The target is a xylose isomerase-like TIM barrel domain-containing protein from Rhodobacterales. The site in question is a patch of surface formed by several of its loops.

Target sequence: MNFTHNFSANTGYLWKELSFIDRLAIAKKYGFESLEFHDEPHYENLTELQSILSKLELPVNGMNVRMGETFGCAALSEYNEKYLNDINDAVEIATALNIPAIHVMSGITNAGDANETFISSLNYALENSTQIILIEPVCNEQLPGYFLKTIEQAAGILKTINHPRLKILFDCYHVYKESENLMDAFAKHVSNIGHIQISAAENRAEPHPGLLNYSKILPQMEALGYKGAFGCEYRPHTTTEDGLAWRDNFRRDTR

The starting point was a helical minibinder of 63 residues, which could not be placed on the target with any certainty.

Starting sequence: MTEEELERKAEELERAVAEFLAGRRSREEVRAMMAEVVDAMLSSPSRELRRRFARLMRVLYLI

Here is the predicted structure of the unmutated complex.
Amino acid sequence: MNFTHNFSANTGYLWKELSFIDRLAIAKKYGFESLEFHDEPHYENLTELQSILSKLELPVNGMNVRMGETFGCAALSEYNEKYLNDINDAVEIATALNIPAIHVMSGITNAGDANETFISSLNYALENSTQIILIEPVCNEQLPGYFLKTIEQAAGILKTINHPRLKILFDCYHVYKESENLMDAFAKHVSNIGHIQISAAENRAEPHPGLLNYSKILPQMEALGYKGAFGCEYRPHTTTEDGLAWRDNFRRDTR
Amino acid sequence: MTEEELERKAEELERAVAEFLAGRRSREEVRAMMAEVVDAMLSSPSRELRRRFARLMRVLYLI
């Protein structure tokens, strides 16, 4: 593609006015090199979705476990039975669709057993899957009460579990809101990062221009060793396609 | 915060979310209102009340 970075289209945010299926083809039409899902695949006919993705030949980088009313339930002990069903279903879908990563969401809780519960849930996911398991710190401003708030908390959980397939989903918006310095946080944890998402720090809209200068940040992340896609998880100001001009700042230019 | 006070806050937030959806209130204002009650909401023994707030957060986070 014509860009200096692999941009993936997040179907949970981009082209939300279209059906999930229609988002897939339009993302390819507008030059995204890959896709990433929220929990949309759980609500589709799996055989039909597999056929569509095979024809598009557009890689899918990851998907979520069902989000539900709690924004995941991995840290909620009263939801353990639901969690086991949700992760097993996600593994089946990810395996069928050749999706290499599953994002396990902690859920909203302040229960005293939340950390122990989350660790137990992540161990189950790792023992019953072959995919990368991603956990994402989500800033308190965006989702008050979400259990997993900071990259340091996520890194502590990774250290405790110590498994090569447990990785951090580094959403630049969330980490920026909870850290003194985004690139210091990134550099400290880069070997543990399995996926990166981008949006404007001011309003979660189109990534560029803005307070986070992705023209400098993305090359720095790659120089530190990150080789994956950059997930475009942002809320378009208007239509998705009208806002895509920000990518012109990342085009390969022969002159 | 008592359960009765938290129920009043839930009603306030439901109205504020409706105003946001109608374009009469900013998302940031309603998120600030939600943030003020989150600890009390999580500490509530009422599962129904906690689910009610969670549905409001889904609107604010995903829409």

All structures and effects on binding described here came from computation, and none was measured in an experiment. Each design was made from the best one so far, its parent, and compared with it.

## Design 1: positions 57 and 62

Met57→Gln + Leu62→Ile left the ranking essentially unchanged. Both swaps lay in the binder's third helix, one making a greasy side chain polar and the other moving a branch point. The binder had no reliable placement before or after, so there were no contacts to interpret, and the starting design remained the parent.

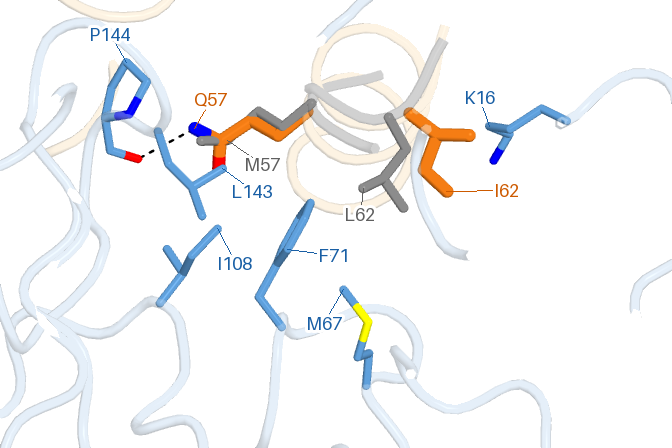
Met57→Gln + Leu62→Ile, with old side chains in gray, new ones in orange, and target Lys16, Met67, Phe71, Ile108, Leu143 and Pro144 in blue. Dashes in these pictures mark polar contacts in a single prediction; some don't hold up in repeat predictions, and the text doesn't count them.

## Design 2: position 57

Met57→Glu ranked lower and was dropped. Putting a carboxylate on helix 3 may have spoiled a useful nonpolar surface, but with the pose still uncertain, no particular contact could be blamed.

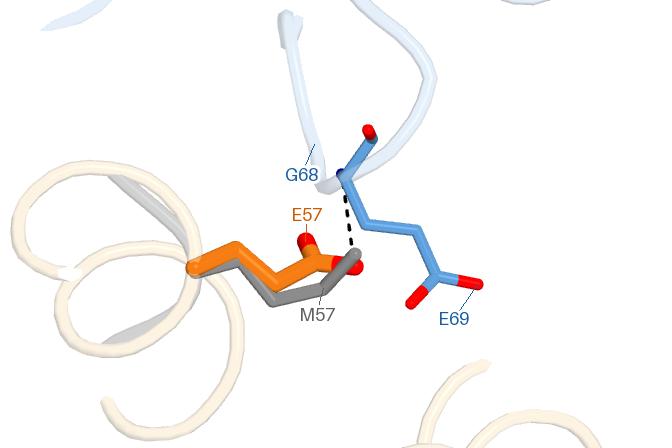
Met57→Glu with target Gly68 and Glu69, the old binder superimposed on the new pose.

## Design 3: position 54

With Ala54→Phe, the modelled interface improved greatly. The binder now adopted a well-defined pose, with the new ring on helix 3 lying against target Thr70 and Ile108. Those residues belong to different loops, and a broad, rigid ring could probably span a space that alanine's methyl group could not. This design became the parent.

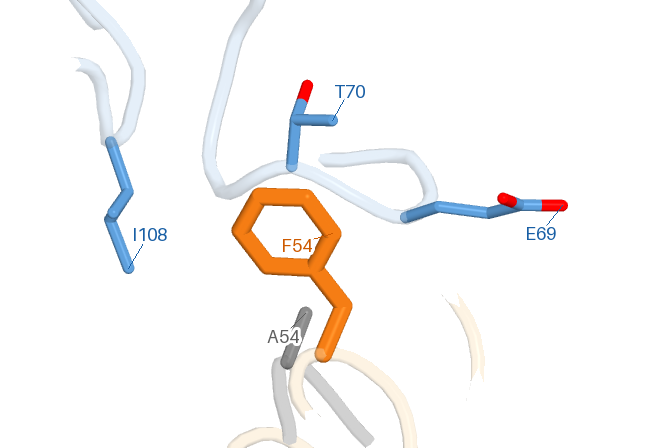
Ala54→Phe with target Glu69, Thr70 and Ile108.

## Design 4: positions 54 and 62

Phe54→Ile + Leu62→Val ranked about level with the parent, which was kept. Binder Ile54 still met target Thr70 and Ile108, but the pose shifted, and the backbone hydrogen bond at binder position 62 moved from target Lys16 to Gln142.

Binder Arg47 gained a salt bridge to target Glu78, and binder Tyr61 settled against target Gln142 and Pro144. Meanwhile, binder Arg31 and Ala35 lost their packing on those residues, and binder Arg27 drew away from the like charge of target Arg235. Gains and losses apparently cancelled, though the shift left it unclear whether isoleucine would serve as well in the earlier pose.

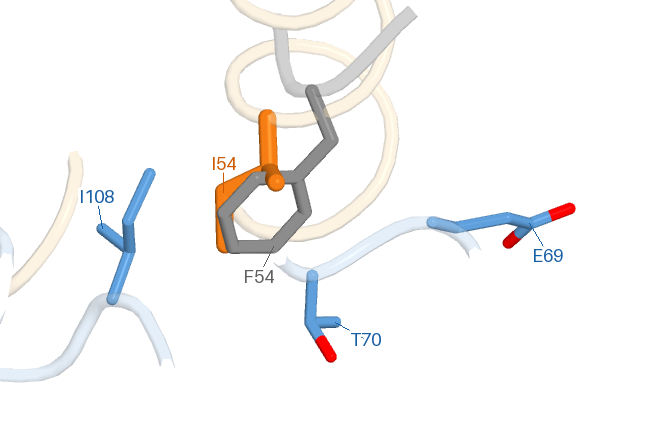
Phe54→Ile with target Glu69, Thr70 and Ile108.

## Design 5: positions 42 and 61

Leu42→Phe + Tyr61→Glu gave a far poorer predicted binder and was discarded. In the parent, Leu42 on helix 2 had nestled against target Ile108, Thr109 and Asn110, while Tyr61 on helix 3 had covered target Met67 and Phe71. After the swaps, no dependable pose remained. The ring may have been too bulky for the first patch, or the charge unsuited to the second, and either could have accounted for the loss.

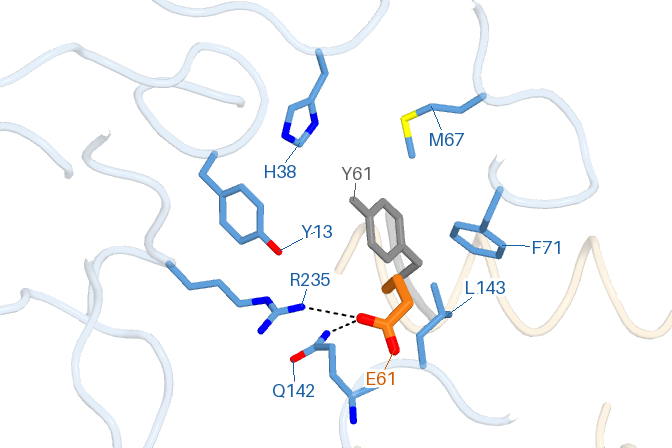
Tyr61→Glu among target residues including Met67, Phe71, Leu143 and Arg235.

## Design 6: positions 58 and 61

Arg58→His + Tyr61→Val was expected to enhance affinity. On helix 3, Arg58 had lain against target Glu69 and Phe71 and hydrogen-bonded to the Glu69 backbone. His58 preserved those interactions, adding contact with target Met67 and a hydrogen bond to the backbone of target Gly68. A compact ring with polar nitrogens plausibly suited a loop offering both greasy side chains and exposed backbone.

Binder Val61 kept target Phe71 but gave up Met67, and binder Arg31 gained contact with target Glu141. Both swaps were carried forward, with their separate contributions unresolved.

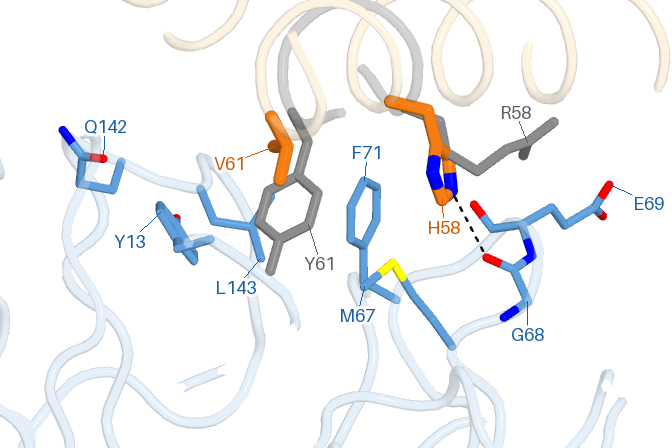
Arg58→His + Tyr61→Val among target residues including Met67, Gly68, Glu69 and Phe71.

## Design 7: position 27

The modelled interface deteriorated sharply with Arg27→Trp, and the parent stood. Arg27 on helix 2 had sat close to target Arg235, a seemingly unfavorable pairing of positive charges. Yet the tryptophan only grazed target Glu141, and binder Arg31 lost its hydrogen bond to that residue's backbone, along with its packing against target Gln142 and Pro144. A new hydrogen bond from binder Ser43 to target Asn110 did not compensate. The indole seems to have disturbed the neighboring interface while contributing little itself.

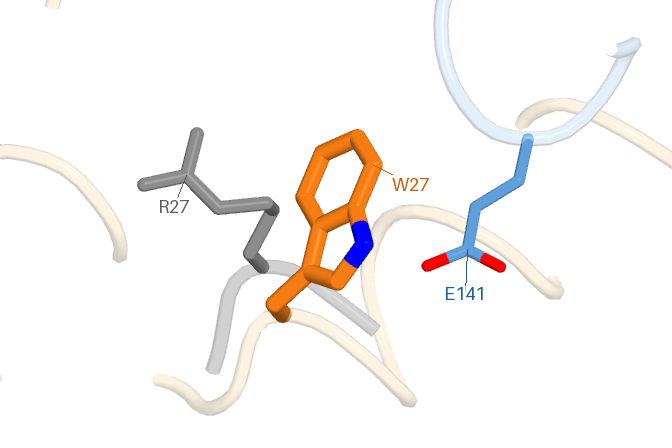
Arg27→Trp with target Glu141, the old binder overlaid on the new pose.

## Design 8: positions 39 and 58

Asp39→Gly + His58→Arg was expected to hurt badly and was not kept. The backbone hydrogen bond between binder position 39 and target Asn110 survived, although glycine tends to destabilize helices and may have loosened helix 2. Binder Arg58 still reached target Glu69 and Phe71 and bonded to the Gly68 backbone, but lacked histidine's contact with Met67 and its bond to the Glu69 backbone. That fitted a preference for histidine, though the glycine could have shared the blame.

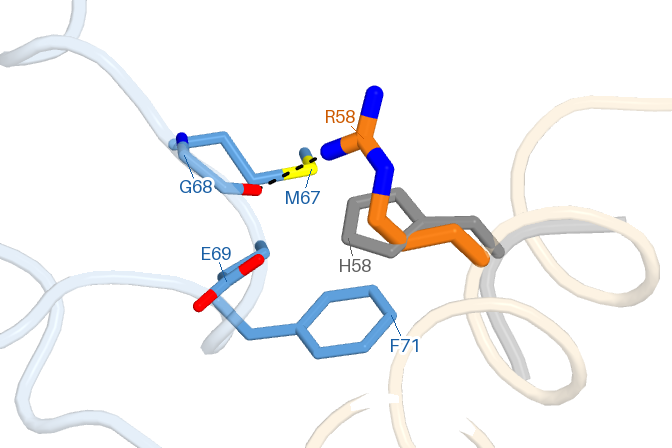
His58→Arg with target Met67, Gly68, Glu69 and Phe71.

## Design 9: positions 42 and 54

Leu42→Tyr + Phe54→Met ranked far lower, leaving the parent in place. Binder Tyr42 retained target Ile108 and Thr109, reached Leu76 and hydrogen-bonded to Glu78. However, it lost target Asn110, as did the backbone hydrogen bond at binder Asp39. Binder Met54 touched target Ile108 but no longer Glu69 or Thr70, both of which the parent's ring had covered.

Elsewhere, target Arg235 gained a backbone hydrogen bond with binder Val61 but came near the like charge of binder Arg31. The new contacts probably could not repay the loss of a ring bridging the loops.

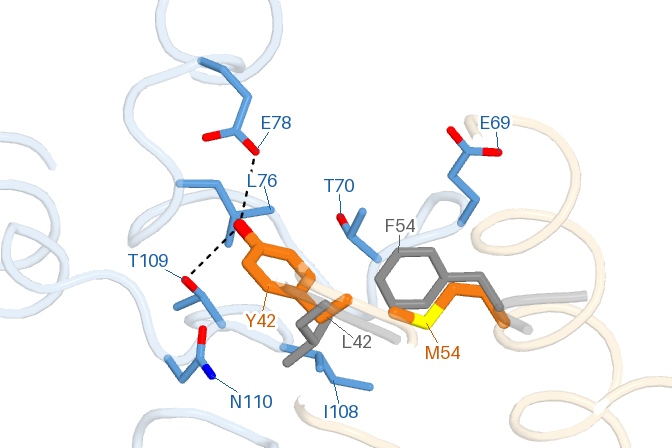
Leu42→Tyr + Phe54→Met with target Glu69, Thr70, Leu76, Glu78, Ile108, Thr109 and Asn110.

## Design 10: positions 27 and 39

Arg27→Tyr + Asp39→His, both on helix 2, was expected to reduce affinity greatly and was set aside. Binder Tyr27 merely brushed target Gln142 and Arg235. Binder His39 kept the backbone hydrogen bond with target Asn110, and binder Ser43 gained a bond to the same residue. These contacts did not explain so large a drop. As in design 7, an aromatic ring at position 27 found little to rest on.

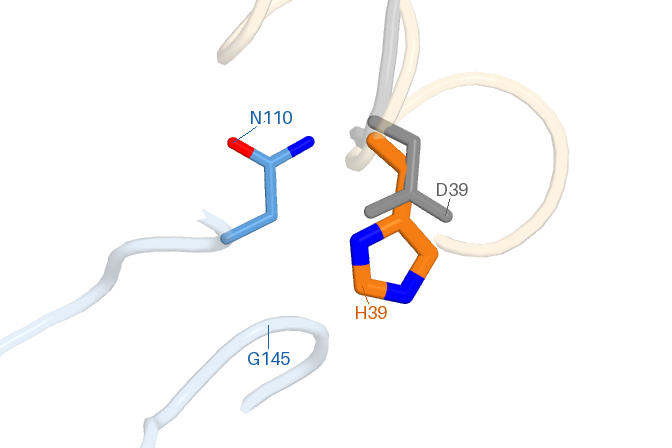
Asp39→His with target Asn110 and Gly145.

## Design 11: positions 54 and 58

Phe54→His + His58→Val made a poorer predicted binder, so the parent was retained. Binder His54 stayed against target Thr70 and Ile108 and added a hydrogen bond to the Ile108 backbone, but lost Glu69. Binder Val58 kept target Glu69 and Phe71 while losing Met67 and the bonds to the loop's backbone, which a valine side chain cannot make.

Binder Arg55 gained a salt bridge to target Glu69, binder Ser43 a hydrogen bond to target Asn110, and binder Val61 a backbone hydrogen bond with target Arg235. The losses at the swapped positions presumably outweighed these additions.

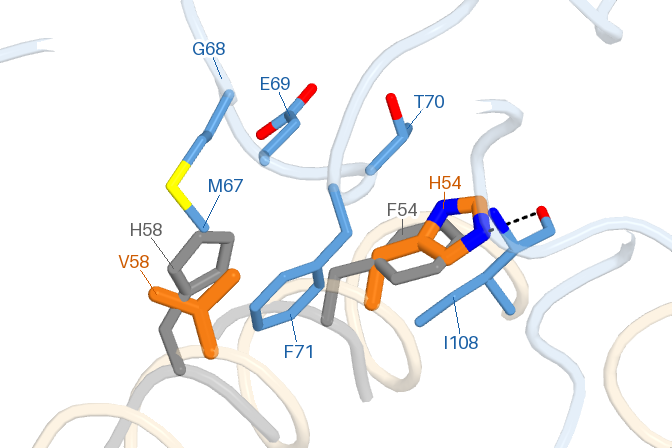
Phe54→His + His58→Val with target Met67 through Phe71 and Ile108.

## Design 12: positions 27 and 54

With Arg27→Asp + Phe54→Asn, the modelled interface deteriorated severely, and neither swap was kept. Although opposite in charge to target Arg235, binder Asp27 made only glancing contact and formed no salt bridge. Binder Asn54 retained target Glu69 but lost Thr70 and Ile108, probably being too small and polar to replace the ring. Binder Arg31 also lost packing against target Glu141 and Pro144, while binder Ser43 again bonded to target Asn110.

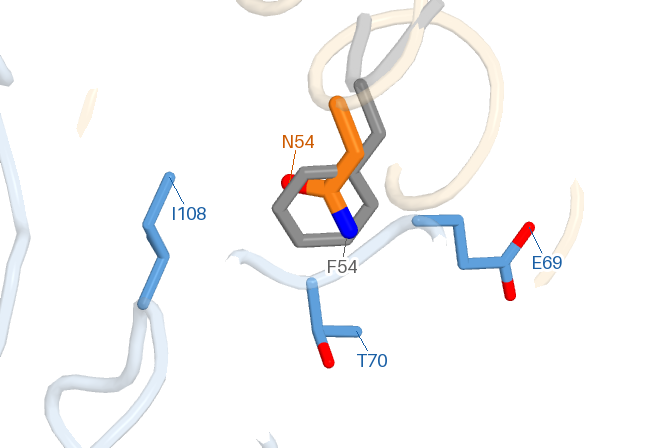
Phe54→Asn with target Glu69, Thr70 and Ile108.

## Design 13: position 51

Arg51→Lys made no appreciable difference to predicted binding, and the parent stayed. Arg51 on helix 3 had leaned on target Glu69 and formed a salt bridge with it, whereas the lysine hardly reached it. The bridge therefore seemed to contribute little, as often happens when water competes for a surface charge pair.

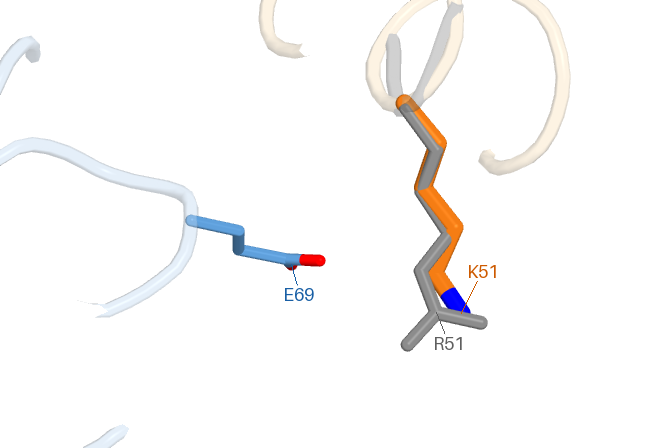
Arg51→Lys with target Glu69.

## Design 14: positions 31 and 43

Arg31→Gln + Ser43→Asn ranked higher and became the parent. On helix 2, Arg31 had hydrogen-bonded to the backbone of target Glu141 and Gln142 and lain along those residues and Pro144; Gln31 only skimmed them. Farther along the helix, Ser43 had scarcely reached target Asn110, but the longer Asn43 hydrogen-bonded to it, while binder Asp39 lost its backbone bond there.

An amide, able to donate and accept hydrogen bonds, may have suited target Asn110, and arginine's contacts may have cost more in desolvation and flexibility than they returned. Neither swap was tried alone, and the contacts did not fully explain the gain.

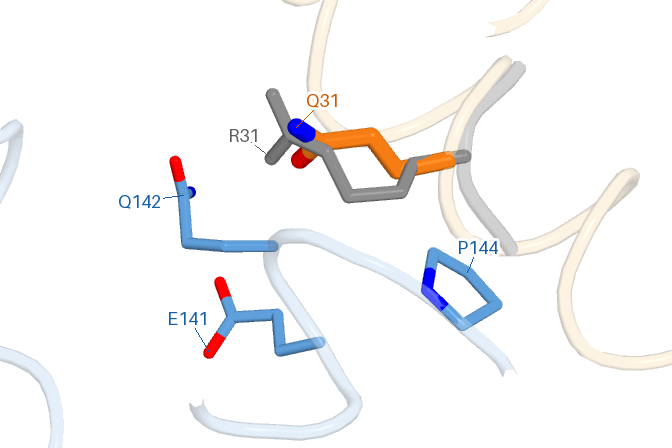
Arg31→Gln with target Glu141, Gln142 and Pro144.

## Design 15: positions 35 and 38

Ala35→Met + Val38→Phe produced a much poorer predicted binder and was rejected. The parent's small helix 2 side chains had both rested on target Pro144, with Val38 also meeting target Gly145. Binder Met35 kept its contact, but binder Phe38 left Pro144 and lay against target Ile108 and Gly145.

The losses spread: binder Arg27 no longer packed against target Arg235, binder Asn43 lost its bond to target Asn110, and binder Met57 parted from target Leu143. Binder Val61 did gain a backbone hydrogen bond with target Arg235. The added bulk most likely wedged apart surfaces that had fitted closely.

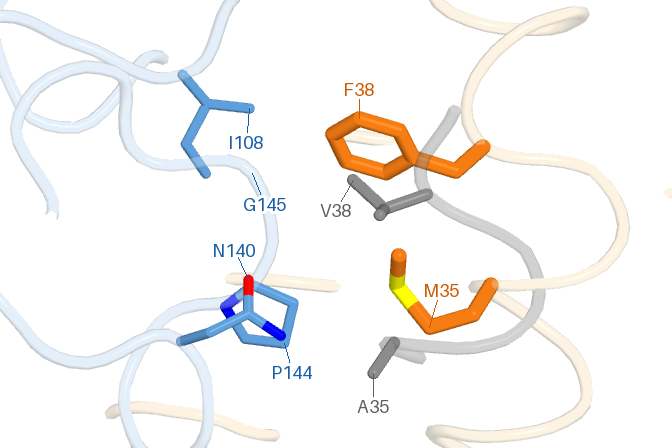
Ala35→Met + Val38→Phe with target Ile108, Asn140, Pro144 and Gly145.

## The final design and what the target favors

The best overall was design 14, carrying Arg31→Gln + Ser43→Asn + Ala54→Phe + Arg58→His + Tyr61→Val. It ranked far higher than the start and had a confidently predicted interface.

Final sequence: MTEEELERKAEELERAVAEFLAGRRSREEVQAMMAEVVDAMLNSPSRELRRRFFRLMHVLVLI

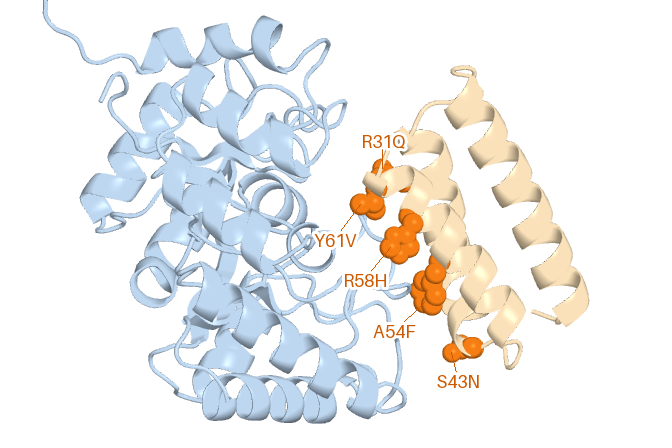
The whole final complex, with the target in pale blue, the binder in pale orange and the side chains that differ from the start as orange spheres.

The predictions favored a large hydrophobic side chain at binder position 54, bridging target Thr70 and Ile108. Phenylalanine there was the only swap shown to help on its own; isoleucine held level in a double swap with a shifted pose. Farther along helix 3, they favored His58 paired with Val61, the histidine combining packing with hydrogen bonds to the backbone of target Gly68 and Glu69. Binder Met57 supplied a nonpolar partner for target Phe71, Ile108, Leu143 and Pro144.

On helix 2, the favored pattern was small residues at 35 and 38 against target Pro144, leucine at 42 against target Ile108 through Asn110, and polar Asp39 and Asn43 bonding to target Asn110, with Gln31 at the margin. Binder Arg27 was best left alone despite the nearby like charge, whereas the salt bridge from binder Arg51 appeared dispensable.

The predictions argued against tryptophan at binder position 27 and, while the pose was still uncertain, glutamate at 57. More tentatively, because the swaps came in pairs, they disfavored extra bulk at 35, 38 and 42, glycine or histidine at 39, flexible or polar replacements for Phe54, and an acid at 61. Added hydrogen bonds often appeared in lower-ranked designs, so a close fit against the loops seemed to matter more than collecting polar contacts.